# Design review: a nanobody against a Desulfovibrionaceae HPt domain

The target was an HPt domain-containing protein from Desulfovibrionaceae, possibly one domain of a longer chain.

Target sequence: MDAASIAGALGKIGYDVDLYLDLCRICLQEIPVLRERLAGCPAQGSEEVFRLAHSCKNTCGAIGADICAALCARVETAARAGDAGETGALVGELVPELVRVEATVRRVLEDPVAYGLVPPE

Starting nanobody (VHH): EVQLVESGGGLVQAGGSLRLFCAASGFISSNTIAAWLRQAPGKRREWVALITPGGRTYYADSVKDRFTISRDNAKNTVSLQMNSLKPEDTAIYFCARQLGPEYWLWGQGTQVTVSS

Backbone model:
């Protein structure tokens, strides 16, 4: 998640910096829950993995975590197709990406100005 | 093209209740982010309620325990139940919905006026 992805996401909500930062705070509450449930993937059915990947895709996409959202979309497709091997491999890639997104969102909230997030006067 | 239309606004006495509805004119994938925002005269727009793709709900402190957001995927609607209304809740209320991870729709707004 980089400055360009953040700028793109900010533009989708009309450059409302306060709303974007609130979305980031909500994502920090959501990401650990999604990660924990996805880490349990081998014990869960493909429908549960599909629902988690769908939720994760939309949560990450809202803040401009585009690499994560793209991985979520691939998990969603593999789970819908019933491809357990590919689903497991993709979840194995997705979980570390969620950790990276969480760390980046924490840095954004610590110093929004460094990421171009300056509220209008 | 999918459009959002808010309804249920109006004039209500303080302490009263209103239920706002947000209907989409076309298909929206279920379990995307939906939110209600409001803008009072002379103030910046603020979010008031949000429902996540997973169904968890979040509220601004000013409306917590008085407002309830819900989503009805079968009717393709999002609603906001507003109880114990105060004059400071007077605003234009806007619905926002995700179509997908990077696409948002915004309604035109519905007026809520709370008289003392």
């Amino acid at each position: 998640m980089d400055a360009a992805s953040i700028a793109g996401a900010l533009g989708k909500i009309g450059y409302d910096v306060d709303l974007y930062l609130d979305l980031c705070r909500i994502c920090l509450q959501e990401i650990p829950v999604l990660r924990e449930r996805l880490a349990g993937c081998p014990a869960q059915g493909s429908e549960e993995v599909f629902r988690l990947a769908h939720s994760c895709k939309n949560t990450c996409g809202a803040i401009g975590a585009d690499i994560c959202a793209a991985l979520c979309a691939r998990v969603e497709t593999a789970a819908r197709a019933g491809d357990a091997g590919e689903t497991g491999a993709l979840v194995g890639e997705l979980v570390p990406e969620l950790v990276r997104v969480e760390a980046t969102v924490r840095r954004v909230l610590e110093d929004p100005v460094a990421y171009g997030l300056v509220p209008p006067e | 093209e999918v459009q959002l239309v808010e309804s249920g606004g109006g004039l209500v006495q303080a302490g009263g209740s209103l239920r706002l509805f947000c209907a989409a004119s076309g298909f929206i994938s279920s379990n995307t982010i939906a939110a209600w925002l409001r803008q009072a005269p002379g103030k910046r727009r603020e979010w008031v309620a949000l429902i996540t793709p997973g169904g968890r709900t979040y509220y601004a402190d000013s409306v917590k325990d008085r407002f309830t957001i819900s989503r009805d995927n079968a009717k393709n609607t999002v609603s906001l139940q507003m109880n114990s209304l105060k004059p400071e809740d007077t605003a234009i209320y806007f619905c926002a919905r995700q179509l997908g991870p990077e696409y948002w729709l915004w309604g035109q707004g519905t007026q809520v006026t709370v008289s003392s």

The site was largely helical. One stretch of the target ran from K12 to R37, mixing hydrophobic residues such as I13, L19, I26 and L34 with the acids D18, D22 and E30. Another ran from R51 to A69 and included the polar H54, S55 and N58. All structures and binding effects here were computed, and none was tested by experiment. Each variant was made from the baseline, the best design up to that point, and every mutation was in the binder.

## 1. Y58R

Binder Y58, in CDR2, lay against target I26, Q29 and E30 and hydrogen-bonded to that glutamate. Arginine gave a large predicted loss, and the complex could not be modeled with confidence. A charge complementary to target E30 apparently could not replace the fit of the aromatic ring.

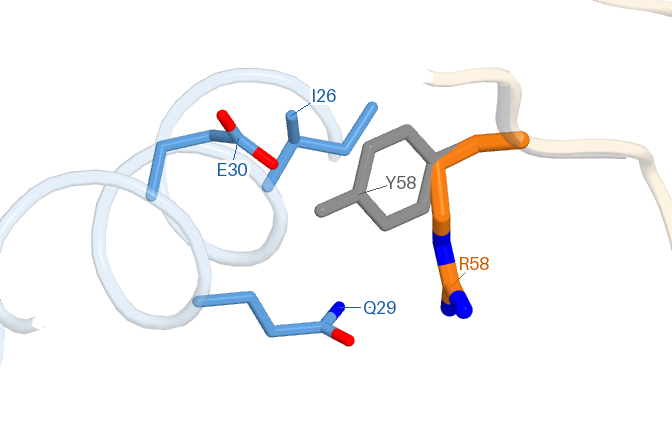
Y58R laid onto the baseline pose, with the old side chain gray, the new one orange, and target I26, Q29 and E30 blue. The close-ups each come from a single predicted structure, whose polar contacts are dashed; the text follows the consensus of the predictions, so the two can differ.

## 2. L50P

In CDR2, binder L50 rested on target I26. Proline brought a large predicted loss and left no reliable binding pose. It probably removed a hydrophobic contact and, lacking a backbone NH, may also have distorted the strand.

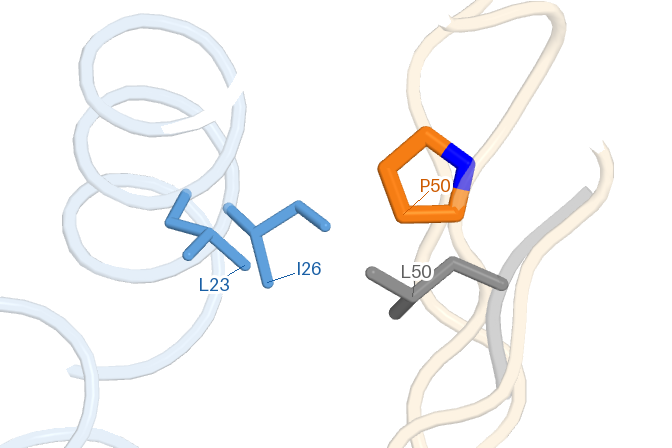
L50P beside target L23 and I26.

## 3. R56Y/P101D

Binder R56, in CDR2, lay against target E30 in a salt bridge. Binder P101, in CDR3, touched target K57 and shared a backbone hydrogen bond with target A62. The predicted loss was large, with no dependable pose. Either a rigid ring at 56 or an acid in place of the nonpolar proline could have been responsible.

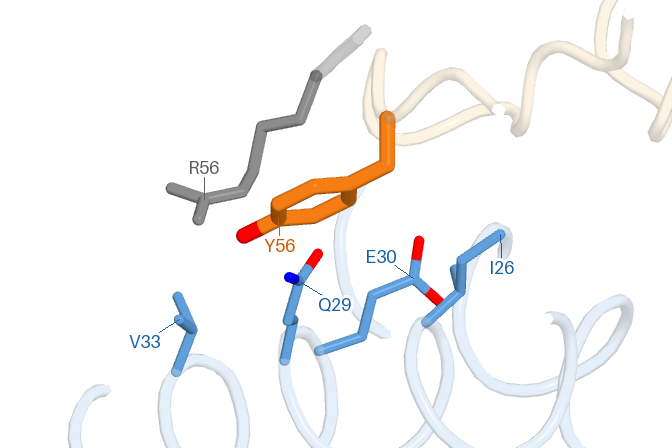
R56Y with target I26, Q29, E30 and V33.

## 4. Q98T

From CDR3, binder Q98 pressed against target N58 and hydrogen-bonded to its backbone. Threonine caused a large predicted loss, and the binder's placement became uncertain. The short, branched side chain may have been unable to reach the target helix.

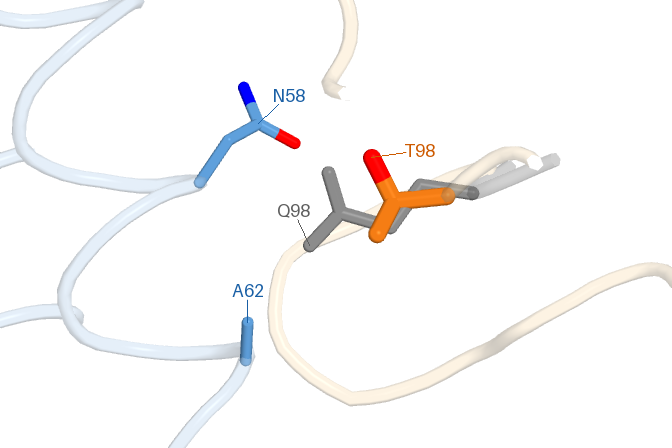
Q98T near target N58 and A62.

## 5. R56Q/P101F

This variant replaced binder R56, the salt-bridge partner of target E30, and binder P101, which met target K57 and A62. A large predicted loss followed, without a credible model of the complex. Phenylalanine may have been too bulky, but its effect could not be separated from the glutamine's.

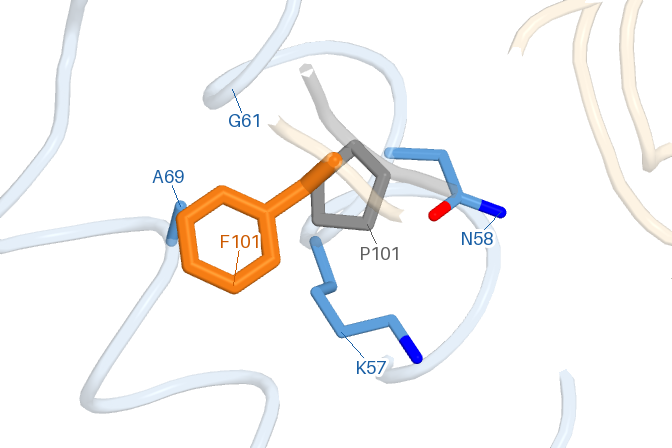
P101F among target K57, N58, G61 and A69.

## 6. Y58F/G100S

Y58F removed the hydroxyl that bonded to target E30, while G100S added a side chain where CDR3 grazed target N58. Together they produced a large predicted loss and no settled pose. The hydroxyl may have mattered, or the loop may have needed glycine's flexibility.

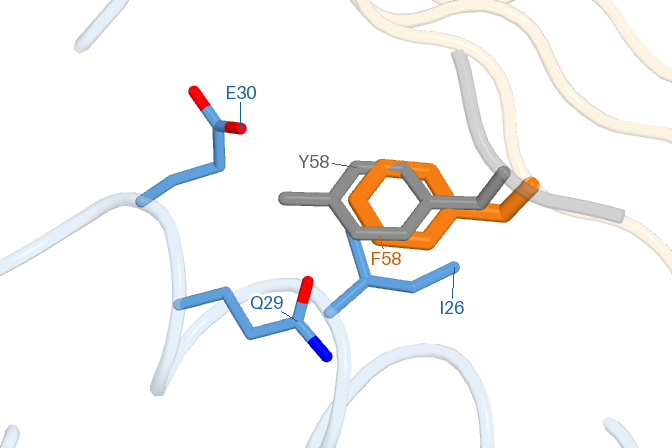
Y58F facing target I26, Q29 and E30.

## 7. S29P/P53A

Binder S29, in CDR1, brushed target H54, and binder P53, in CDR2, sat against target S55 and N58. The result was a predicted loss. Binder P29 made no lasting contact, and A53 kept target N58 but lost S55. The smaller surface of alanine or a stiffened CDR1 may have outweighed new packing between binder I33 and target N58.

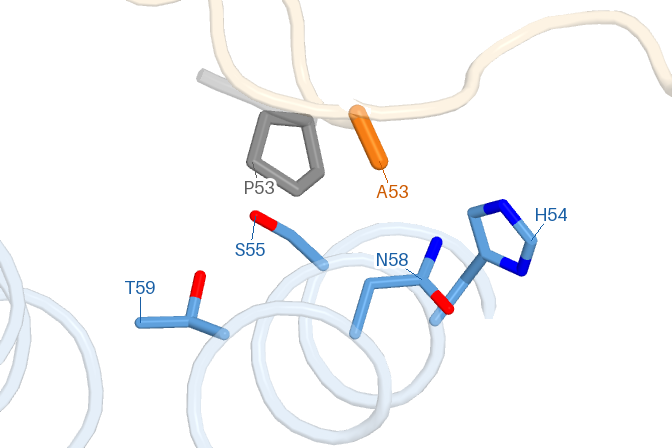
P53A with target H54, S55, N58 and T59.

## 8. Q98R/Y103R

Both mutations fell in CDR3, where Q98 bonded to the backbone of target N58 and Y103 had no consistent target contact. The pair showed a large predicted loss. With no trustworthy pose, the cause stayed open: crowding at 98 and a reshaped loop were both plausible.

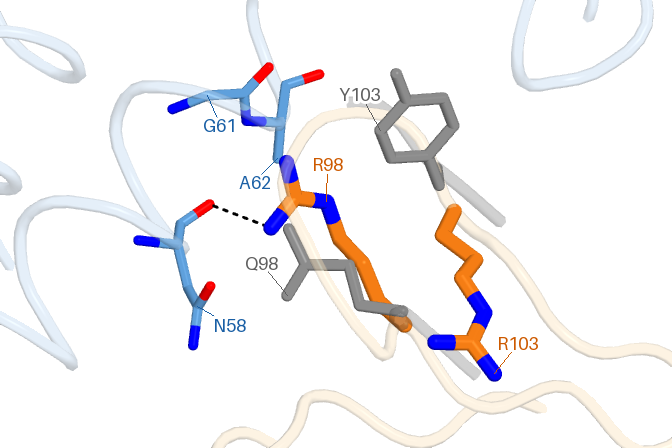
Q98R/Y103R with target N58, G61 and A62.

## 9. S30E/R56N

Binder S30, in CDR1, only skimmed target H54, while binder R56 formed the salt bridge to target E30. This variant delivered a predicted gain and became the baseline.

Binder N56 lay against target E30 and hydrogen-bonded to it, so a neutral amide could serve in place of the charge pair. The binder's new E30 remained marginal to target H54, and binder W104 picked up target K12. The compact asparagine may have fitted better, although neither mutation was tested alone.

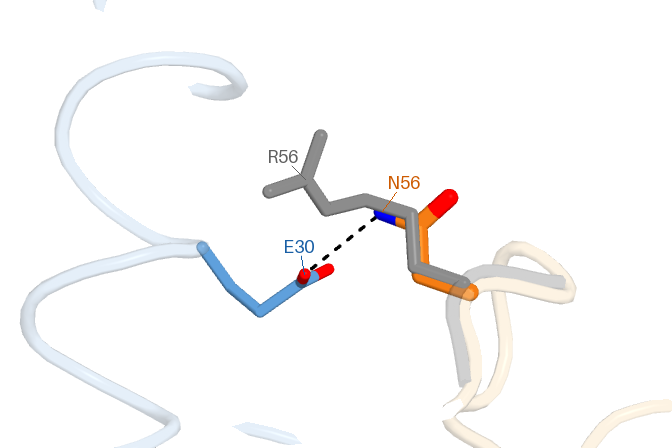
R56N next to target E30.

## 10. Y58Q

Binder Y58 still spanned target I26, Q29 and E30, with its hydrogen bond intact. Glutamine led to a large predicted loss and kept only the contact with target I26. Binder T52 and I33 gained contacts, but binder N56 let go of target E30, and the salt bridge from binder R44 to target D18 disappeared. The tyrosine probably helped set the position of the whole nanobody.

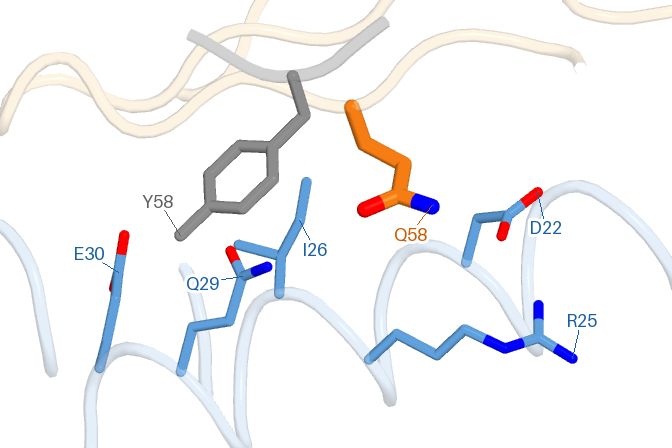
Y58Q with target D22, R25, I26, Q29 and E30.

## 11. I33E

Binder I33, in CDR1, lightly touched target L23, N58, T59 and A62. With glutamate the predicted loss was large, and no convincing pose emerged. On this baseline, the carboxylate may have been partly buried without a suitable hydrogen-bond partner.

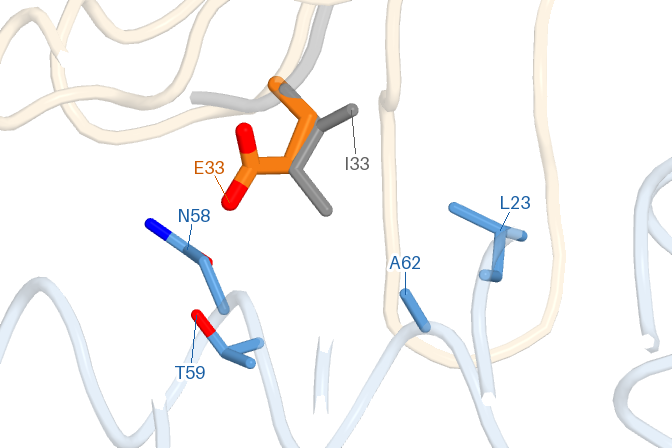
I33E laid onto the baseline pose, near target L23, N58, T59 and A62.

## 12. G54R/E102P

Binder G54, in CDR2, barely reached target S55. Binder E102, in CDR3, leaned on target K12 and sat near the like charge of target D66. Changing both gave a large predicted loss and an unresolved pose. Any relief of repulsion was presumably outweighed by proline's constraint on the loop, the loss of the lysine contact or a poorly accommodated arginine.

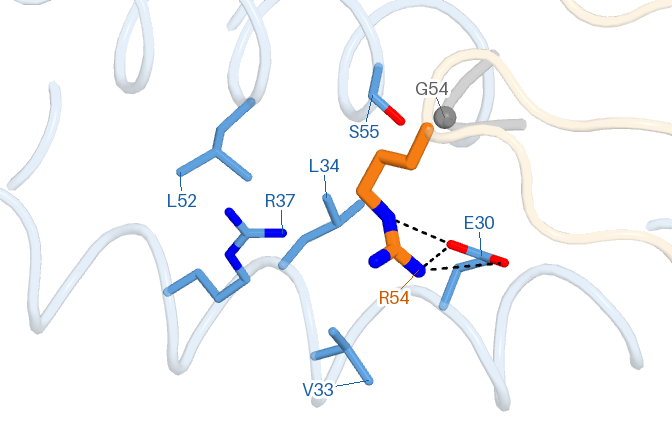
G54R among target E30, V33, L34, R37, L52 and S55.

## 13. P53T/P101L

In the baseline, binder P53 contacted target S55 and binder P101 contacted target K57. Replacing both prolines yielded a predicted gain, and the pair was carried forward.

Binder T53 packed against target H54 and S55 and hydrogen-bonded to target N58. Binder L101 retained target K57 and bonded through its backbone to target K12. Binder I33, L37 and W47 also gained packing on target N58, L19 and I26, respectively. Threonine's hydroxyl and the freer backbones may have let the surfaces settle together, though the credit could not be divided.

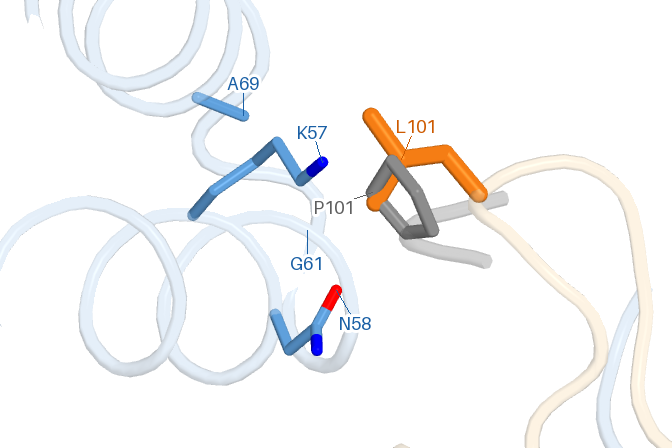
P101L with target K57, N58, G61 and A69.

## 14. Y58P/Q98N

Binder Y58 covered target I26, Q29 and E30, and binder Q98 reached the backbone of target N58. The outcome was a large predicted loss, with no reliable placement. Losing the tyrosine was probably enough, given the earlier single mutations, and the shorter amide at 98 may have added to the cost.

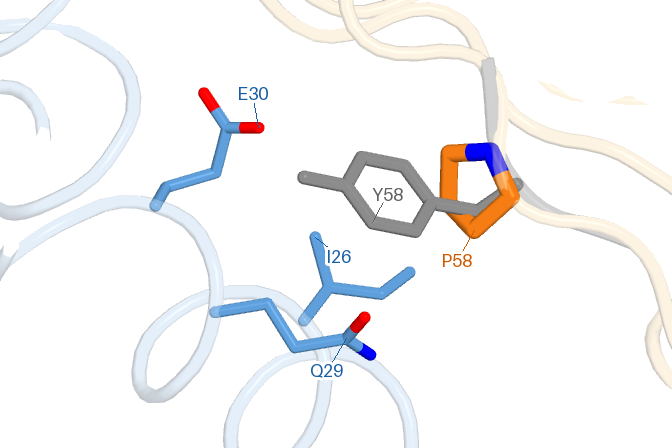
Y58P laid onto the baseline pose, beside target I26, Q29 and E30.

## 15. G54I

Lacking a side chain, binder G54 made only glancing contact with target S55. Isoleucine produced a predicted gain and joined the baseline.

Binder I54 nestled against target L34, R51, L52 and S55, probably filling a partly hydrophobic space that glycine had left empty. In the framework, binder W47 gained packing on target L23 and a hydrogen bond to the backbone of target L19. The gain came even though binder R45 lost a salt bridge to target D16 and binder W106 lost contact with target L19.

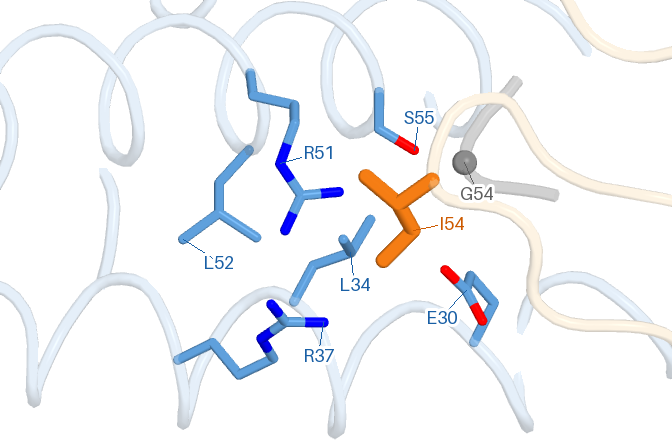
G54I among target E30, L34, R37, R51, L52 and S55.

## 16. Q98S/W104S

In CDR3, binder Q98 engaged target N58, and binder W104 lay across target K12 and I13. Serine at both positions meant a large predicted loss.

Binder S98 scarcely reached target N58, and S104 traded the tryptophan's packing for a hydrogen bond to the backbone of target K12. Binder L37 and W47 lost contacts around target L19 and L23. New hydrogen bonds, including those from binder I33 and T52, apparently did not compensate for the lost packing.

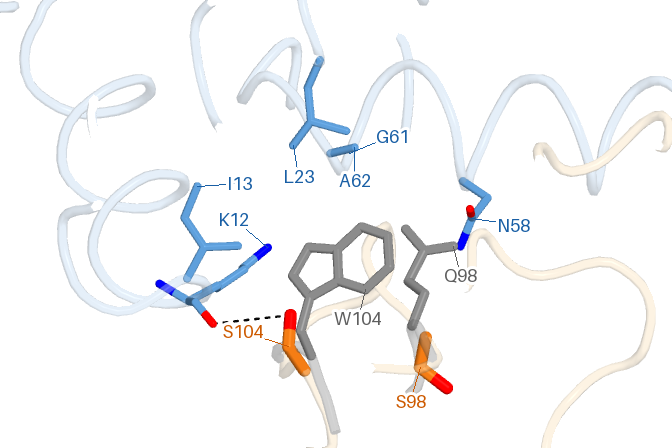
Q98S/W104S with target K12, I13, L23, N58, G61 and A62.

## 17. Q98K

Binder Q98 packed against target N58 and bonded to its backbone. Lysine left predicted binding essentially unchanged, and the baseline was kept. Binder K98 rested on target A62 instead, while binder T53 moved its hydrogen bond from target N58 to S55. The glutamine's bond thus seemed dispensable here, perhaps because another long, flexible side chain could still reach the helix.

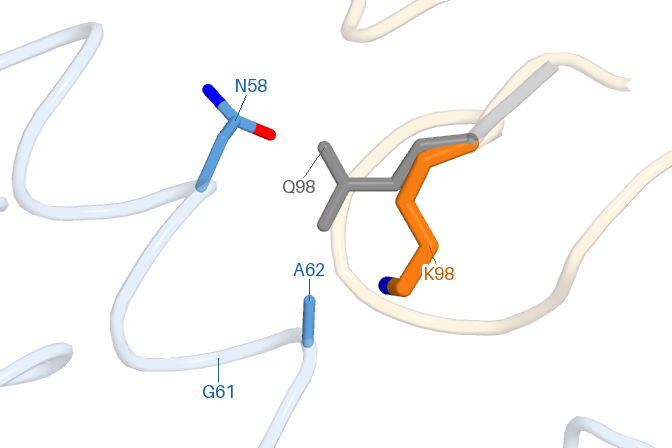
Q98K near target N58, G61 and A62.

## 18. T32S

Binder T32, in CDR1, was just in touch with target N58. Serine brought neither a predicted gain nor a loss and was not adopted. Its contact was equally faint, suggesting that the threonine's methyl group contributed little.

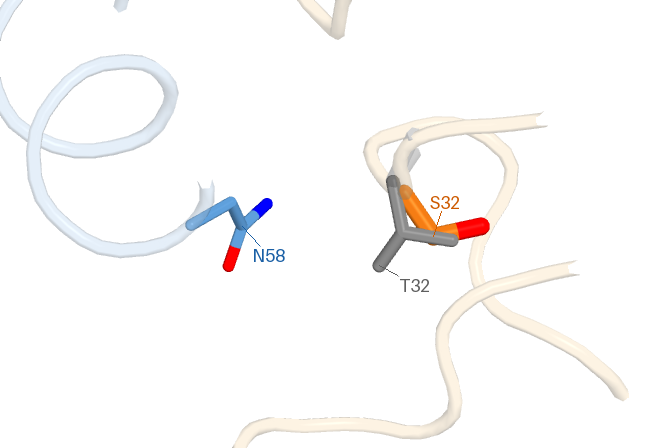
T32S beside target N58.

## 19. E30D/I33E

In CDR1, binder E30 grazed target H54, and binder I33 now packed against target N58. Predicted binding stayed about level, so the baseline stood.

Binder D30 remained peripheral, while E33 kept the packing on target N58 and hydrogen-bonded to target T59. Binder T53 switched its bond to target S55, and binder I54 and W104 lost target L34 and K12, respectively. A polar partner may explain why I33E was tolerated here but not in variant 11, though both the intervening mutations and E30D could have contributed.

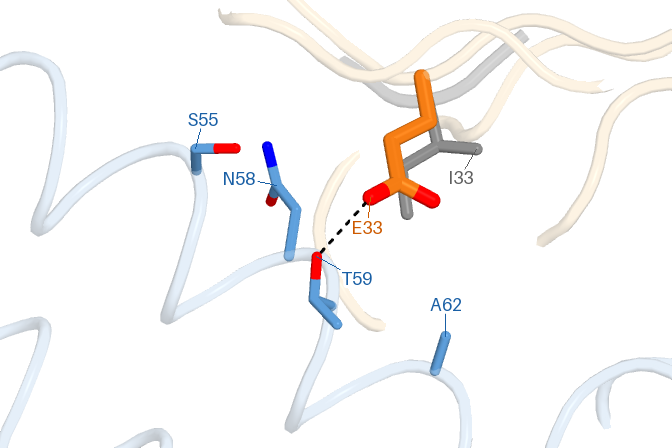
I33E with target S55, N58, T59 and A62.

## The best design and what the target favored

The best design was variant 15, carrying S30E/P53T/G54I/R56N/P101L. It showed a large predicted gain over the start, and its interface was modeled with confidence.

Final sequence: EVQLVESGGGLVQAGGSLRLFCAASGFISENTIAAWLRQAPGKRREWVALITTIGNTYYADSVKDRFTISRDNAKNTVSLQMNSLKPEDTAIYFCARQLGLEYWLWGQGTQVTVSS

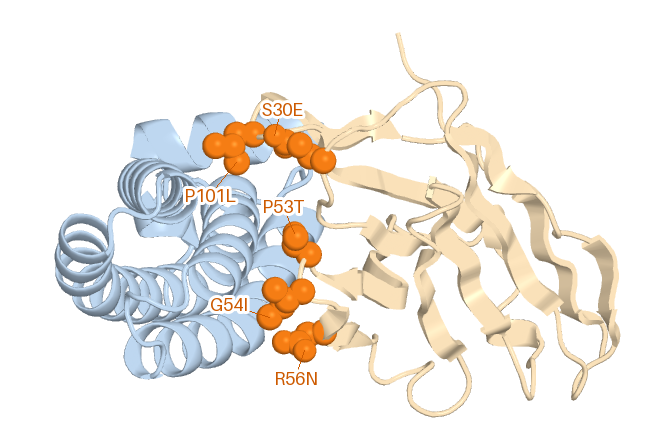
The final complex, with the target pale blue, the binder pale orange and the side chains that differ from the start as orange spheres.

In CDR2, the predictions favored tyrosine at binder position 58, lying across target I26, Q29 and E30 and bonding to the glutamate, with binder L50 also covering target I26. Every variant that replaced either had a large predicted loss. A hydrophobic isoleucine at binder 54, reaching target L34 and L52, was the only gain traced to a single mutation. Compact polar residues suited binder 53 and 56, where threonine bonded to target N58 and asparagine to target E30, although each arrived with a second mutation.

In CDR3, the models favored a long, flexible glutamine or lysine at 98. Less directly, they supported leucine at 101 against target K57 and tryptophan at 104 over target K12 and I13. The binder's framework also carried part of the interface: L37 and W47 covered the patch around target L19, W106 met target I13, and R44 paired with target D18. In CDR1, the backbone of N31 bonded to target H54, while binder 30 and 32 tolerated conservative changes.

The predictions argued against proline at binder 50, short side chains at 98 and exchanging aromatic packing for smaller polar groups. Glutamate at binder 33 was a risk, tolerated only in the variant where it found a hydrogen-bond partner.